# Designing a nanobody against a DUF3887 protein

The target is a DUF3887 domain-containing protein from Bacteroidaceae.

Target sequence: MKQMMLLICCLLPIFSSCSSDESSTANFTVRYQEHSPWTIDPAIVETILEYQDQQQLINNSIPITIDHAELTDEDLRDMAMQAAGQAFQNMEKYDYNQVIRDAGLSVSEPVTLTISYQVGLIGNWGDDFISYVSFPLKINLQ

Its site is a largely helical surface, bordered by loops, that mixes acidic and nonpolar side chains. The binder is a nanobody (VHH) with binding loops CDR1, CDR2 and CDR3.

Starting sequence: QVQLVESGGGLVQPGRSLRLSCAASGYTISNRIMAWYRQAPGKQRELVASIFRSGITKYADSVKGRFTISRDNGKNTVYLQMNSLKPEDTAVYYCNVIFRDYWGQGTQVTVSS

Backbone model:
Amino acid sequence: MKQMMLLICCLLPIFSSCSSDESSTANFTVRYQEHSPWTIDPAIVETILEYQDQQQLINNSIPITIDHAELTDEDLRDMAMQAAGQAFQNMEKYDYNQVIRDAGLSVSEPVTLTISYQVGLIGNWGDDFISYVSFPLKINLQ
Amino acid sequence: QVQLVESGGGLVQPGRSLRLSCAASGYTISNRIMAWYRQAPGKQRELVASIFRSGITKYADSVKGRFTISRDNGKNTVYLQMNSLKPEDTAVYYCNVIFRDYWGQGTQVTVSS
Repeated sequence: MKQMMLLICCLLPIFSSCSSDESSTANFTVRYQEHSPWTIDPAIVETILEYQDQQQLINNSIPITIDHAELTDEDLRDMAMQAAGQAFQNMEKYDYNQVIRDAGLSVSEPVTLTISYQVGLIGNWGDDFISYVSFPLKINLQ
Repeated sequence: QVQLVESGGGLVQPGRSLRLSCAASGYTISNRIMAWYRQAPGKQRELVASIFRSGITKYADSVKGRFTISRDNGKNTVYLQMNSLKPEDTAVYYCNVIFRDYWGQGTQVTVSS
């Protein structure tokens, strides 16, 4: 098994682990999944998502590296959780009330907007998305 | 290079109409929030109209019912139909992508009797 793995790694450069310092990297994408309440003005959600896209918080590649060559589904889920944590930390630094005001939008009364994101991998041709985890961001709009 | 080029401005009498165009190059506008702004002499630039990816439109109170924003994704172009023009609409009109600084030269609209 080990001898065959080393030969395959040397002959198939797409394998990322051929040495004793074996590591693997997966590139995760964070995407909008859904939001609540559904009754909120859709322009508000679109504005926040557009801002996050422009700040490279969503629809952008997040590389996660671990210290072994073979990636199981459990490994991918754990790596997706790391990507989710990084994305959440970066998202929470922004003042989304100011973001919607800058777009000429407001809410008539205070509301908590919850946006859920999915974290996953895009398939080889860019048309498949395999989701591993989801996380919410709660935004108090006023 | 991203460029937004406004056109269609001119001198018109009150009550008349103009249609502004904003042609984008180097940037695909079909999945973006596009907006028209205007700036009168000595005033700050103000948001006039926005069109969202979903097709939702929003307008400043001063232009509601008179102006209509629209988009032709096939031509990568945004429009502003301006009806019932008033002297207060006199300004340089600019288009932009929301949250971006792709400001062009704008197009002058002058409404004068």

Numbering is sequential along each chain and follows no antibody scheme. All structures and outcomes here are computed rather than measured, so read every effect on binding as a prediction. Each design is made from, and compared with, the best so far, called the working design.

## 1. I33S/I56S

Problem: What happens when serine replaces both Ile33 in CDR1 and Ile56 in CDR2?

Solution: The design ranks far worse and is discarded. Ile33 originally rests against target Thr47 and Glu50, and Ile56 against target Pro42, but the variant has no reliable placement. Lost nonpolar packing is a plausible cause, though neither substitution can be singled out.

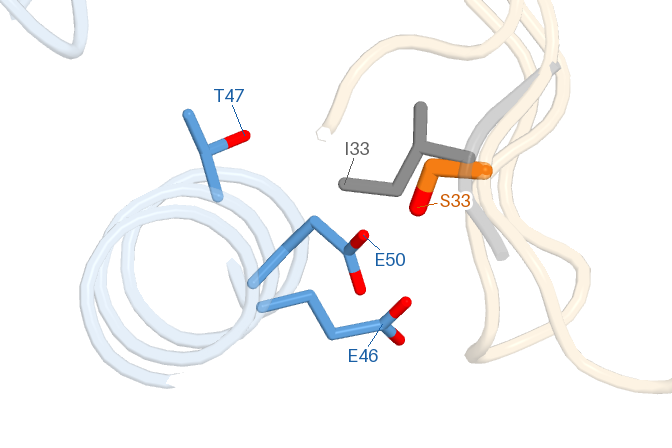
I33S overlaid on the earlier pose, with the old side chain gray, the new one orange, and target Glu46, Thr47 and Glu50 blue. Only one of the repeated predictions is pictured each time, with dashes for its possible hydrogen bonds; the text counts only contacts that most of the models share.

## 2. I56W/I98P

Problem: How does tryptophan at CDR2 position 56 fare alongside proline at CDR3 position 98?

Solution: This pair ranks far worse. Ile56 meets target Pro42, while Ile98 touches target Ala103 and makes a backbone hydrogen bond with target Gln54. The new contacts are uncertain. Tryptophan's bulk or proline's restricted backbone could disturb the fit, and both isoleucines stay.

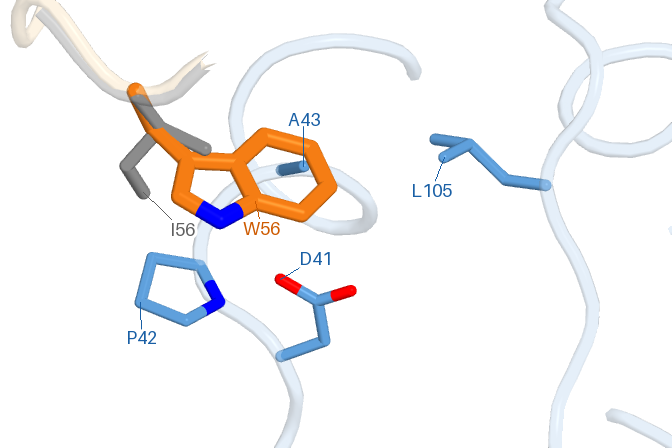
I56W superimposed on the earlier pose, near target Asp41, Pro42, Ala43 and Leu105.

## 3. I33V

Problem: What does shortening CDR1's Ile33 by one carbon do?

Solution: Valine ranks far worse and is not adopted. Where isoleucine packs against target Thr47 and Glu50, valine only grazes Glu50. Looser packing in this setting may contribute, but hardly explains so large a drop.

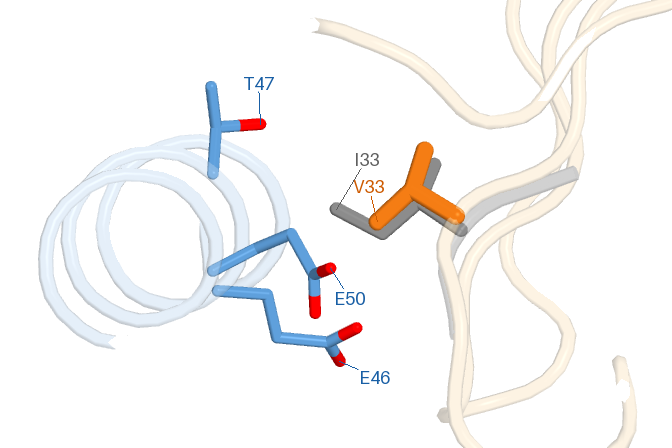
I33V beside target Glu46, Thr47 and Glu50.

## 4. R53L/S54D

Problem: CDR2's Arg53 becomes leucine and Ser54 becomes aspartate. Where does the design rank?

Solution: It ranks far worse, leaving the working design unchanged. Both original residues make backbone hydrogen bonds with target Glu46, and the serine side chain bonds to it too. No dependable arrangement emerges for the variant. Aspartate may repel that glutamate, and removing arginine's positive charge could compound the mismatch.

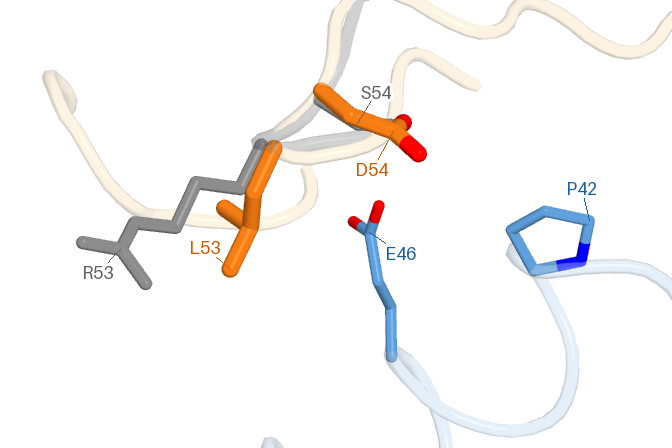
R53L/S54D placed on the earlier pose, with target Pro42 and Glu46.

## 5. S54G/R100K

Problem: What follows from glycine at CDR2 position 54 and lysine at CDR3 position 100?

Solution: The ranking is about level, and neither substitution is kept. Glycine gives up serine's hydrogen bonds and only brushes target Glu46, while lysine leans on target Gln54 as arginine does. Ser54's bonds therefore seem dispensable, unless the lysine offsets their loss.

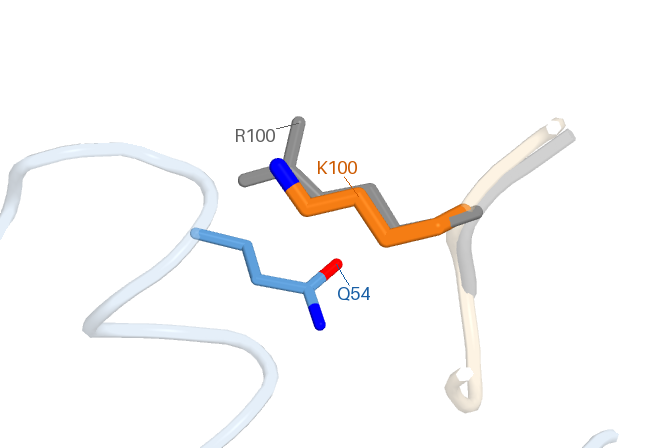
R100K next to target Gln54.

## 6. F52E

Problem: How does the design respond to glutamate in place of CDR2's Phe52?

Solution: It ranks far worse and is set aside. The phenylalanine ring lies against target Ala43, Glu46 and Leu105, whereas the variant cannot be positioned with confidence. Glutamate probably sacrifices that packing while bringing a negative charge close to another.

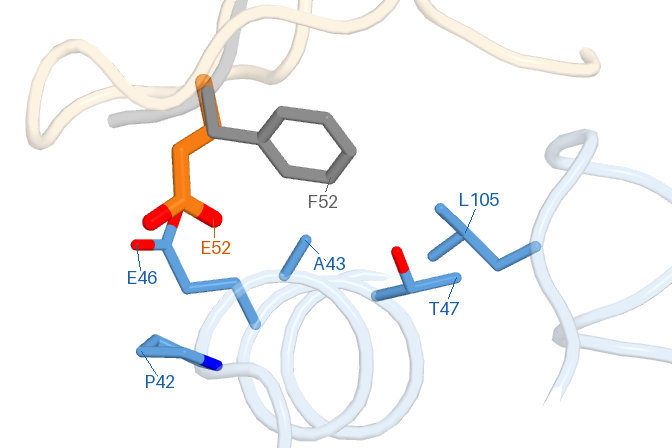
F52E mapped onto the earlier pose, among target Pro42, Ala43, Glu46, Thr47 and Leu105.

## 7. F52R/F99K

Problem: What if CDR2's Phe52 becomes arginine and CDR3's Phe99 becomes lysine?

Solution: The result ranks far worse, so both rings remain. Phe52 covers the patch around target Ala43, and Phe99 nestles among target Thr47, Tyr51, Gln54 and Val99. The variant's placement is unresolved. Although the site is acidic, flexible cations may be poor replacements where rings cover its uncharged surfaces.

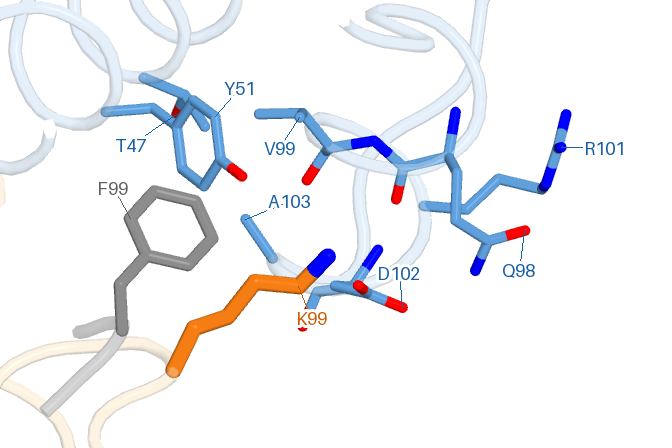
F99K on the earlier pose, with target residues including Thr47, Tyr51, Val99 and Asp102.

## 8. F99W

Problem: How does tryptophan compare with phenylalanine at CDR3 position 99?

Solution: Tryptophan ranks worse and is dropped. It keeps phenylalanine's partners, adds target Glu50 and Asp102, and hydrogen-bonds to the latter. Binder Ile56 also reaches target Ala43. These gains do not explain the decline, though the larger ring may fit less comfortably.

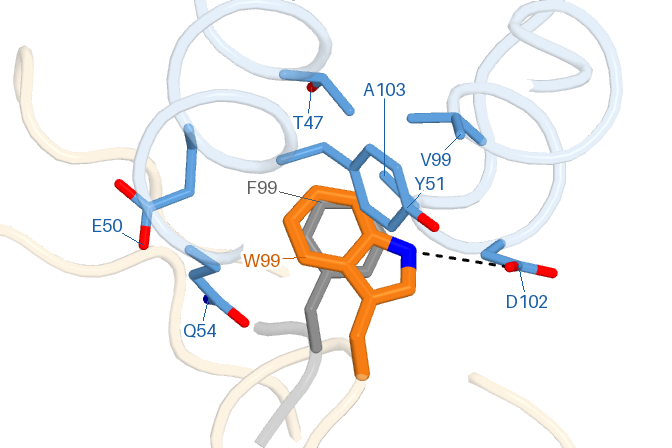
F99W amid target Thr47, Glu50, Tyr51, Gln54, Val99, Asp102 and Ala103.

## 9. R32F

Problem: What is the effect of exchanging CDR1's Arg32 for phenylalanine?

Solution: The exchange ranks worse, and arginine stays. Arg32 forms salt bridges with target Glu50 and Asp53, while phenylalanine scarcely reaches Glu50. A neutral ring cannot pair with these carboxylates, which likely accounts for the loss.

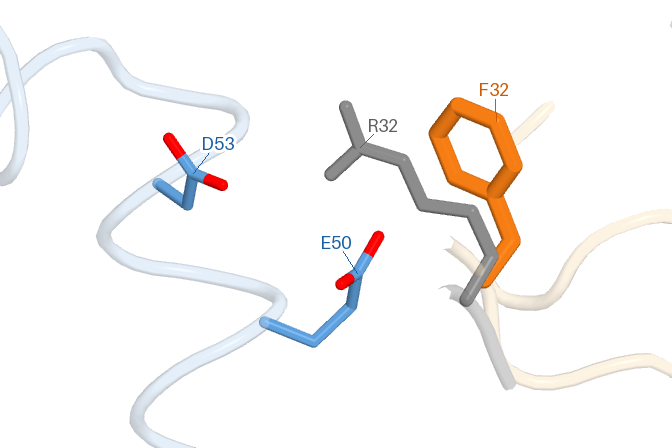
R32F facing target Glu50 and Asp53.

## 10. F52Y

Problem: What does adding a hydroxyl to CDR2's Phe52 do?

Solution: Tyrosine ranks better, and F52Y enters the working design. The ring still lies against target Ala43 and Glu46, losing contact with target Leu105 but gaining a hydrogen bond to target Thr47. The benefit plausibly comes from adding a polar partner while preserving most of the aromatic packing.

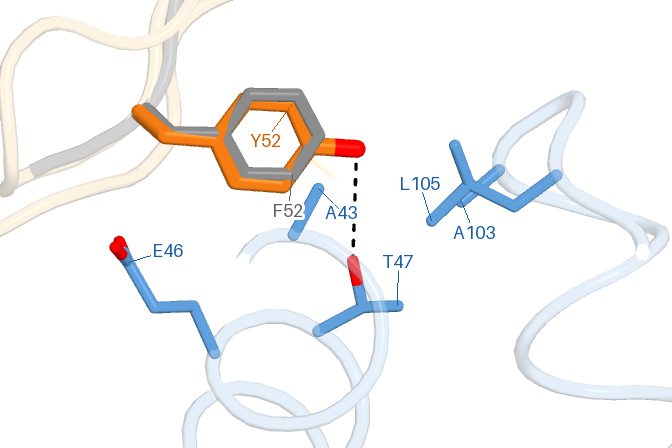
F52Y with target Ala43, Glu46, Thr47, Ala103 and Leu105.

## 11. I33T/R100K

Problem: With Tyr52 in place, how do threonine at CDR1 position 33 and lysine at CDR3 position 100 fare?

Solution: Together they rank far worse and are rejected. Ile33's packing, now against target Glu46 and Glu50, gives way to hydrogen bonds with Glu50, while lysine maintains contact with target Gln54. Binder Tyr52 picks up target Leu105 but loses target Glu46 and its bond to target Thr47. The binder's framework Leu47 also leaves target Ala103. This wider rearrangement may outweigh the new bonds.

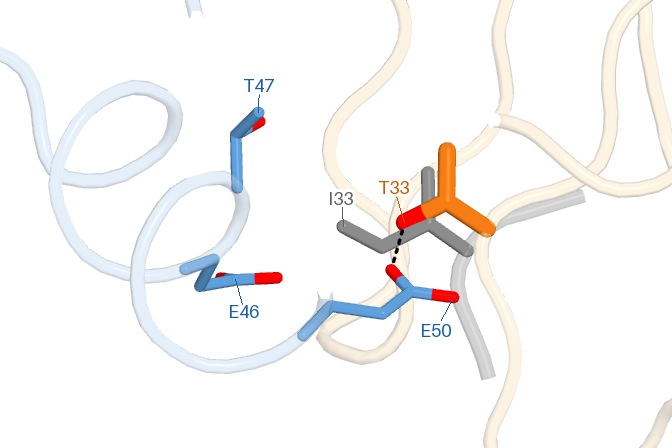
I33T near target Glu46, Thr47 and Glu50.

## 12. K58W

Problem: Where does the design rank with tryptophan replacing CDR2's Lys58?

Solution: It ranks far worse, so lysine is retained. Lys58 forms a salt bridge with target Asp41 and lies along target Leu105, while the variant yields no trustworthy complex. Lysine's charged tip and slender hydrocarbon stem seem to suit these neighbors better than a broad, neutral ring.

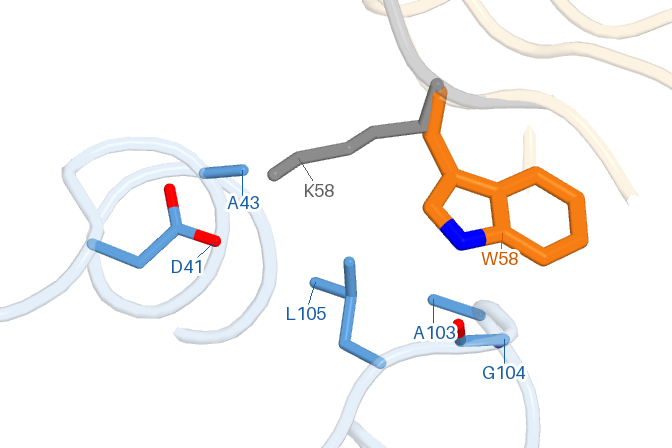
K58W overlaid on the earlier pose, near target Asp41, Ala43, Ala103, Gly104 and Leu105.

## 13. F99S

Problem: What happens when CDR3's Phe99 becomes serine?

Solution: Serine ranks worse and is not carried forward. Packing against target Thr47, Tyr51, Gln54 and Val99 shrinks to a faint contact with Gln54. The small polar side chain presumably leaves this patch uncovered.

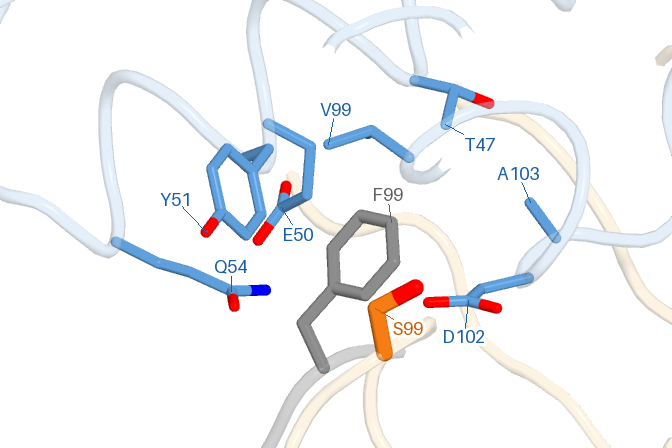
F99S with target residues including Thr47, Tyr51, Gln54 and Val99.

## 14. S54R/I56W

Problem: How do arginine at 54 and tryptophan at 56 perform together in CDR2?

Solution: The combination ranks worse, and the working design stands. Arginine loses serine's hydrogen bonds and only skims target Glu46, forming no salt bridge. Tryptophan keeps isoleucine's contact with target Pro42 and extends to Glu46. Since design 5 tolerates losing those bonds, added bulk is a reasonable suspect, at either position.

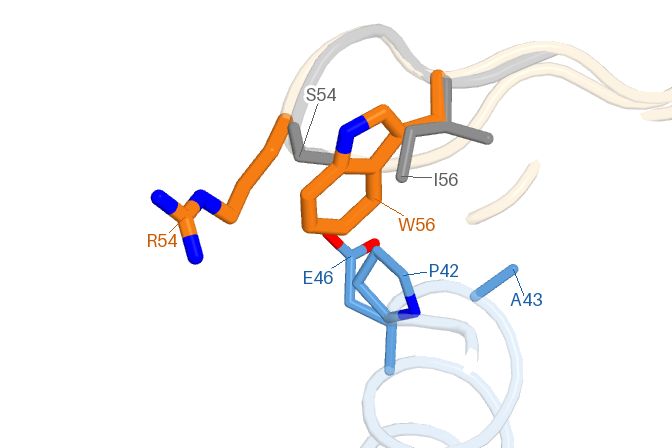
S54R/I56W beside target Pro42, Ala43 and Glu46.

## 15. I98M

Problem: What comes of swapping CDR3's Ile98 for methionine?

Solution: This design ranks better, so I98M joins F52Y in the working design. Methionine still touches target Ala103, but the backbone hydrogen bond with target Gln54 disappears. The contacts do not explain the gain, although an unbranched, flexible side chain might let the loop settle more easily.

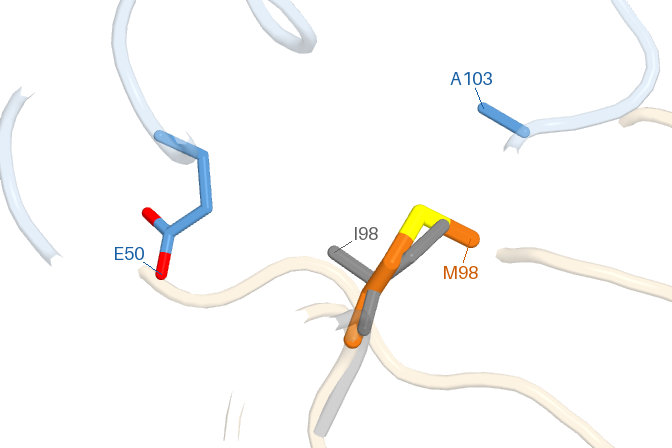
I98M with target Glu50 and Ala103.

## 16. I33V/R100S

Problem: What results from valine at CDR1 position 33 combined with serine at CDR3 position 100?

Solution: The pair ranks better, and both substitutions are kept. Valine preserves Ile33's packing against target Glu50 and adds a backbone hydrogen bond to it. Arg100 by now forms salt bridges with target Glu50 and Asp53 and rests on target Gln54, whereas serine merely grazes Gln54. Elsewhere, binder Tyr27 gains a hydrogen bond to Gln54, and binder Tyr52 packs against target Thr47.

A smaller residue at 100 may let the loops reseat. However, I33V alone ranks far worse in design 3, before F52Y and I98M, so the reversal could reflect those substitutions, R100S, or their combination.

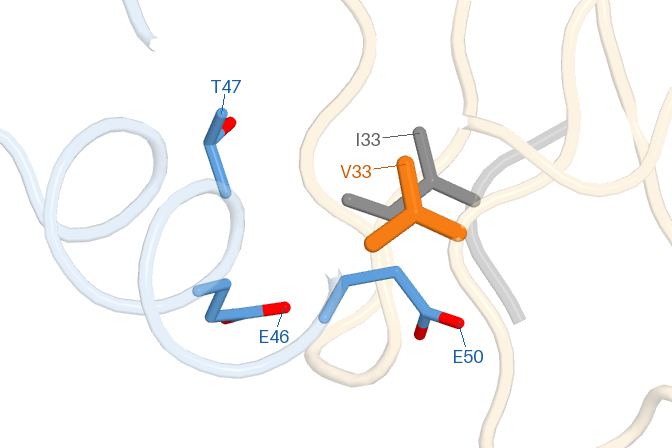
I33V alongside target Glu46, Thr47 and Glu50.

## 17. F99I

Problem: How does isoleucine fare in place of CDR3's Phe99?

Solution: It ranks far worse, and phenylalanine stays. The ring contacts target Thr47, Glu50, Tyr51, Gln54 and Val99, while the variant has no reliable orientation. Hydrophobicity alone seems insufficient, perhaps because a short, branched chain cannot span the same surface as a flat ring.

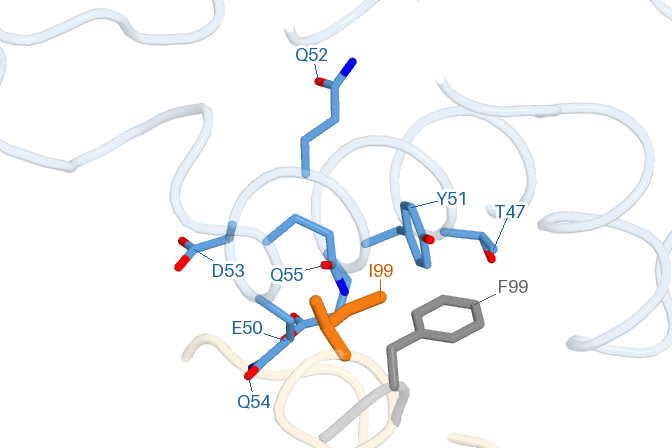
I99 from F99I on the earlier pose, with target residues including Thr47, Glu50, Tyr51 and Gln54.

## What this target wants from a binder

The best overall is design 16, which carries I33V/F52Y/I98M/R100S. It ranks far better than the start, and its interface is predicted with confidence.

Final sequence: QVQLVESGGGLVQPGRSLRLSCAASGYTISNRVMAWYRQAPGKQRELVASIYRSGITKYADSVKGRFTISRDNGKNTVYLQMNSLKPEDTAVYYCNVMFSDYWGQGTQVTVSS

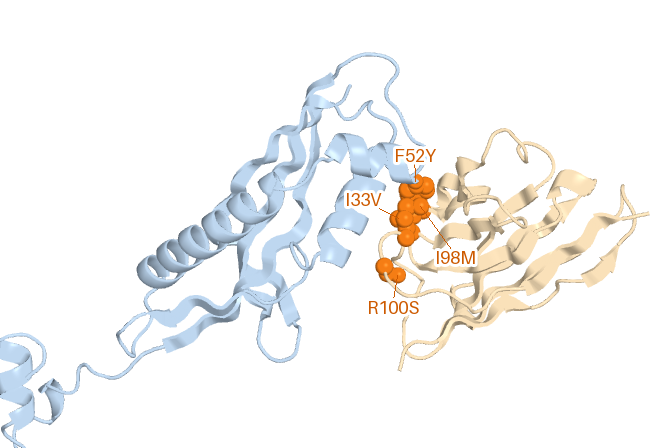
The final complex, with the target pale blue, the binder pale orange, and side chains that differ from the start as orange spheres.

The predictions favor aromatic rings at binder positions 52 and 99. Tyr52 combines packing with a hydrogen bond to target Thr47. Phe99 covers the patch around target Tyr51 and Val99, outranking tryptophan, serine and isoleucine.

They also favor precisely placed positive charges: binder Arg32 opposite target Glu50 and Asp53, and binder Lys58 opposite target Asp41. Position 100 can do without its charge in the final setting.

Around these anchors, methionine is preferred to isoleucine at 98, against target Ala103. Binder Arg53 and Ser54 hydrogen-bond to target Glu46, and binder Ile56 covers target Pro42. Position 33 appears to suit a branched nonpolar residue, with valine favored only alongside the other final substitutions.

The predictions discourage replacing the aromatic anchors with charges, or Arg32 and Lys58 with rings. Paired substitutions argue more tentatively against polar residues at 33, aspartate at 54, extra bulk at 54 and 56, and proline at 98. Additional contacts alone do not ensure stronger predicted binding.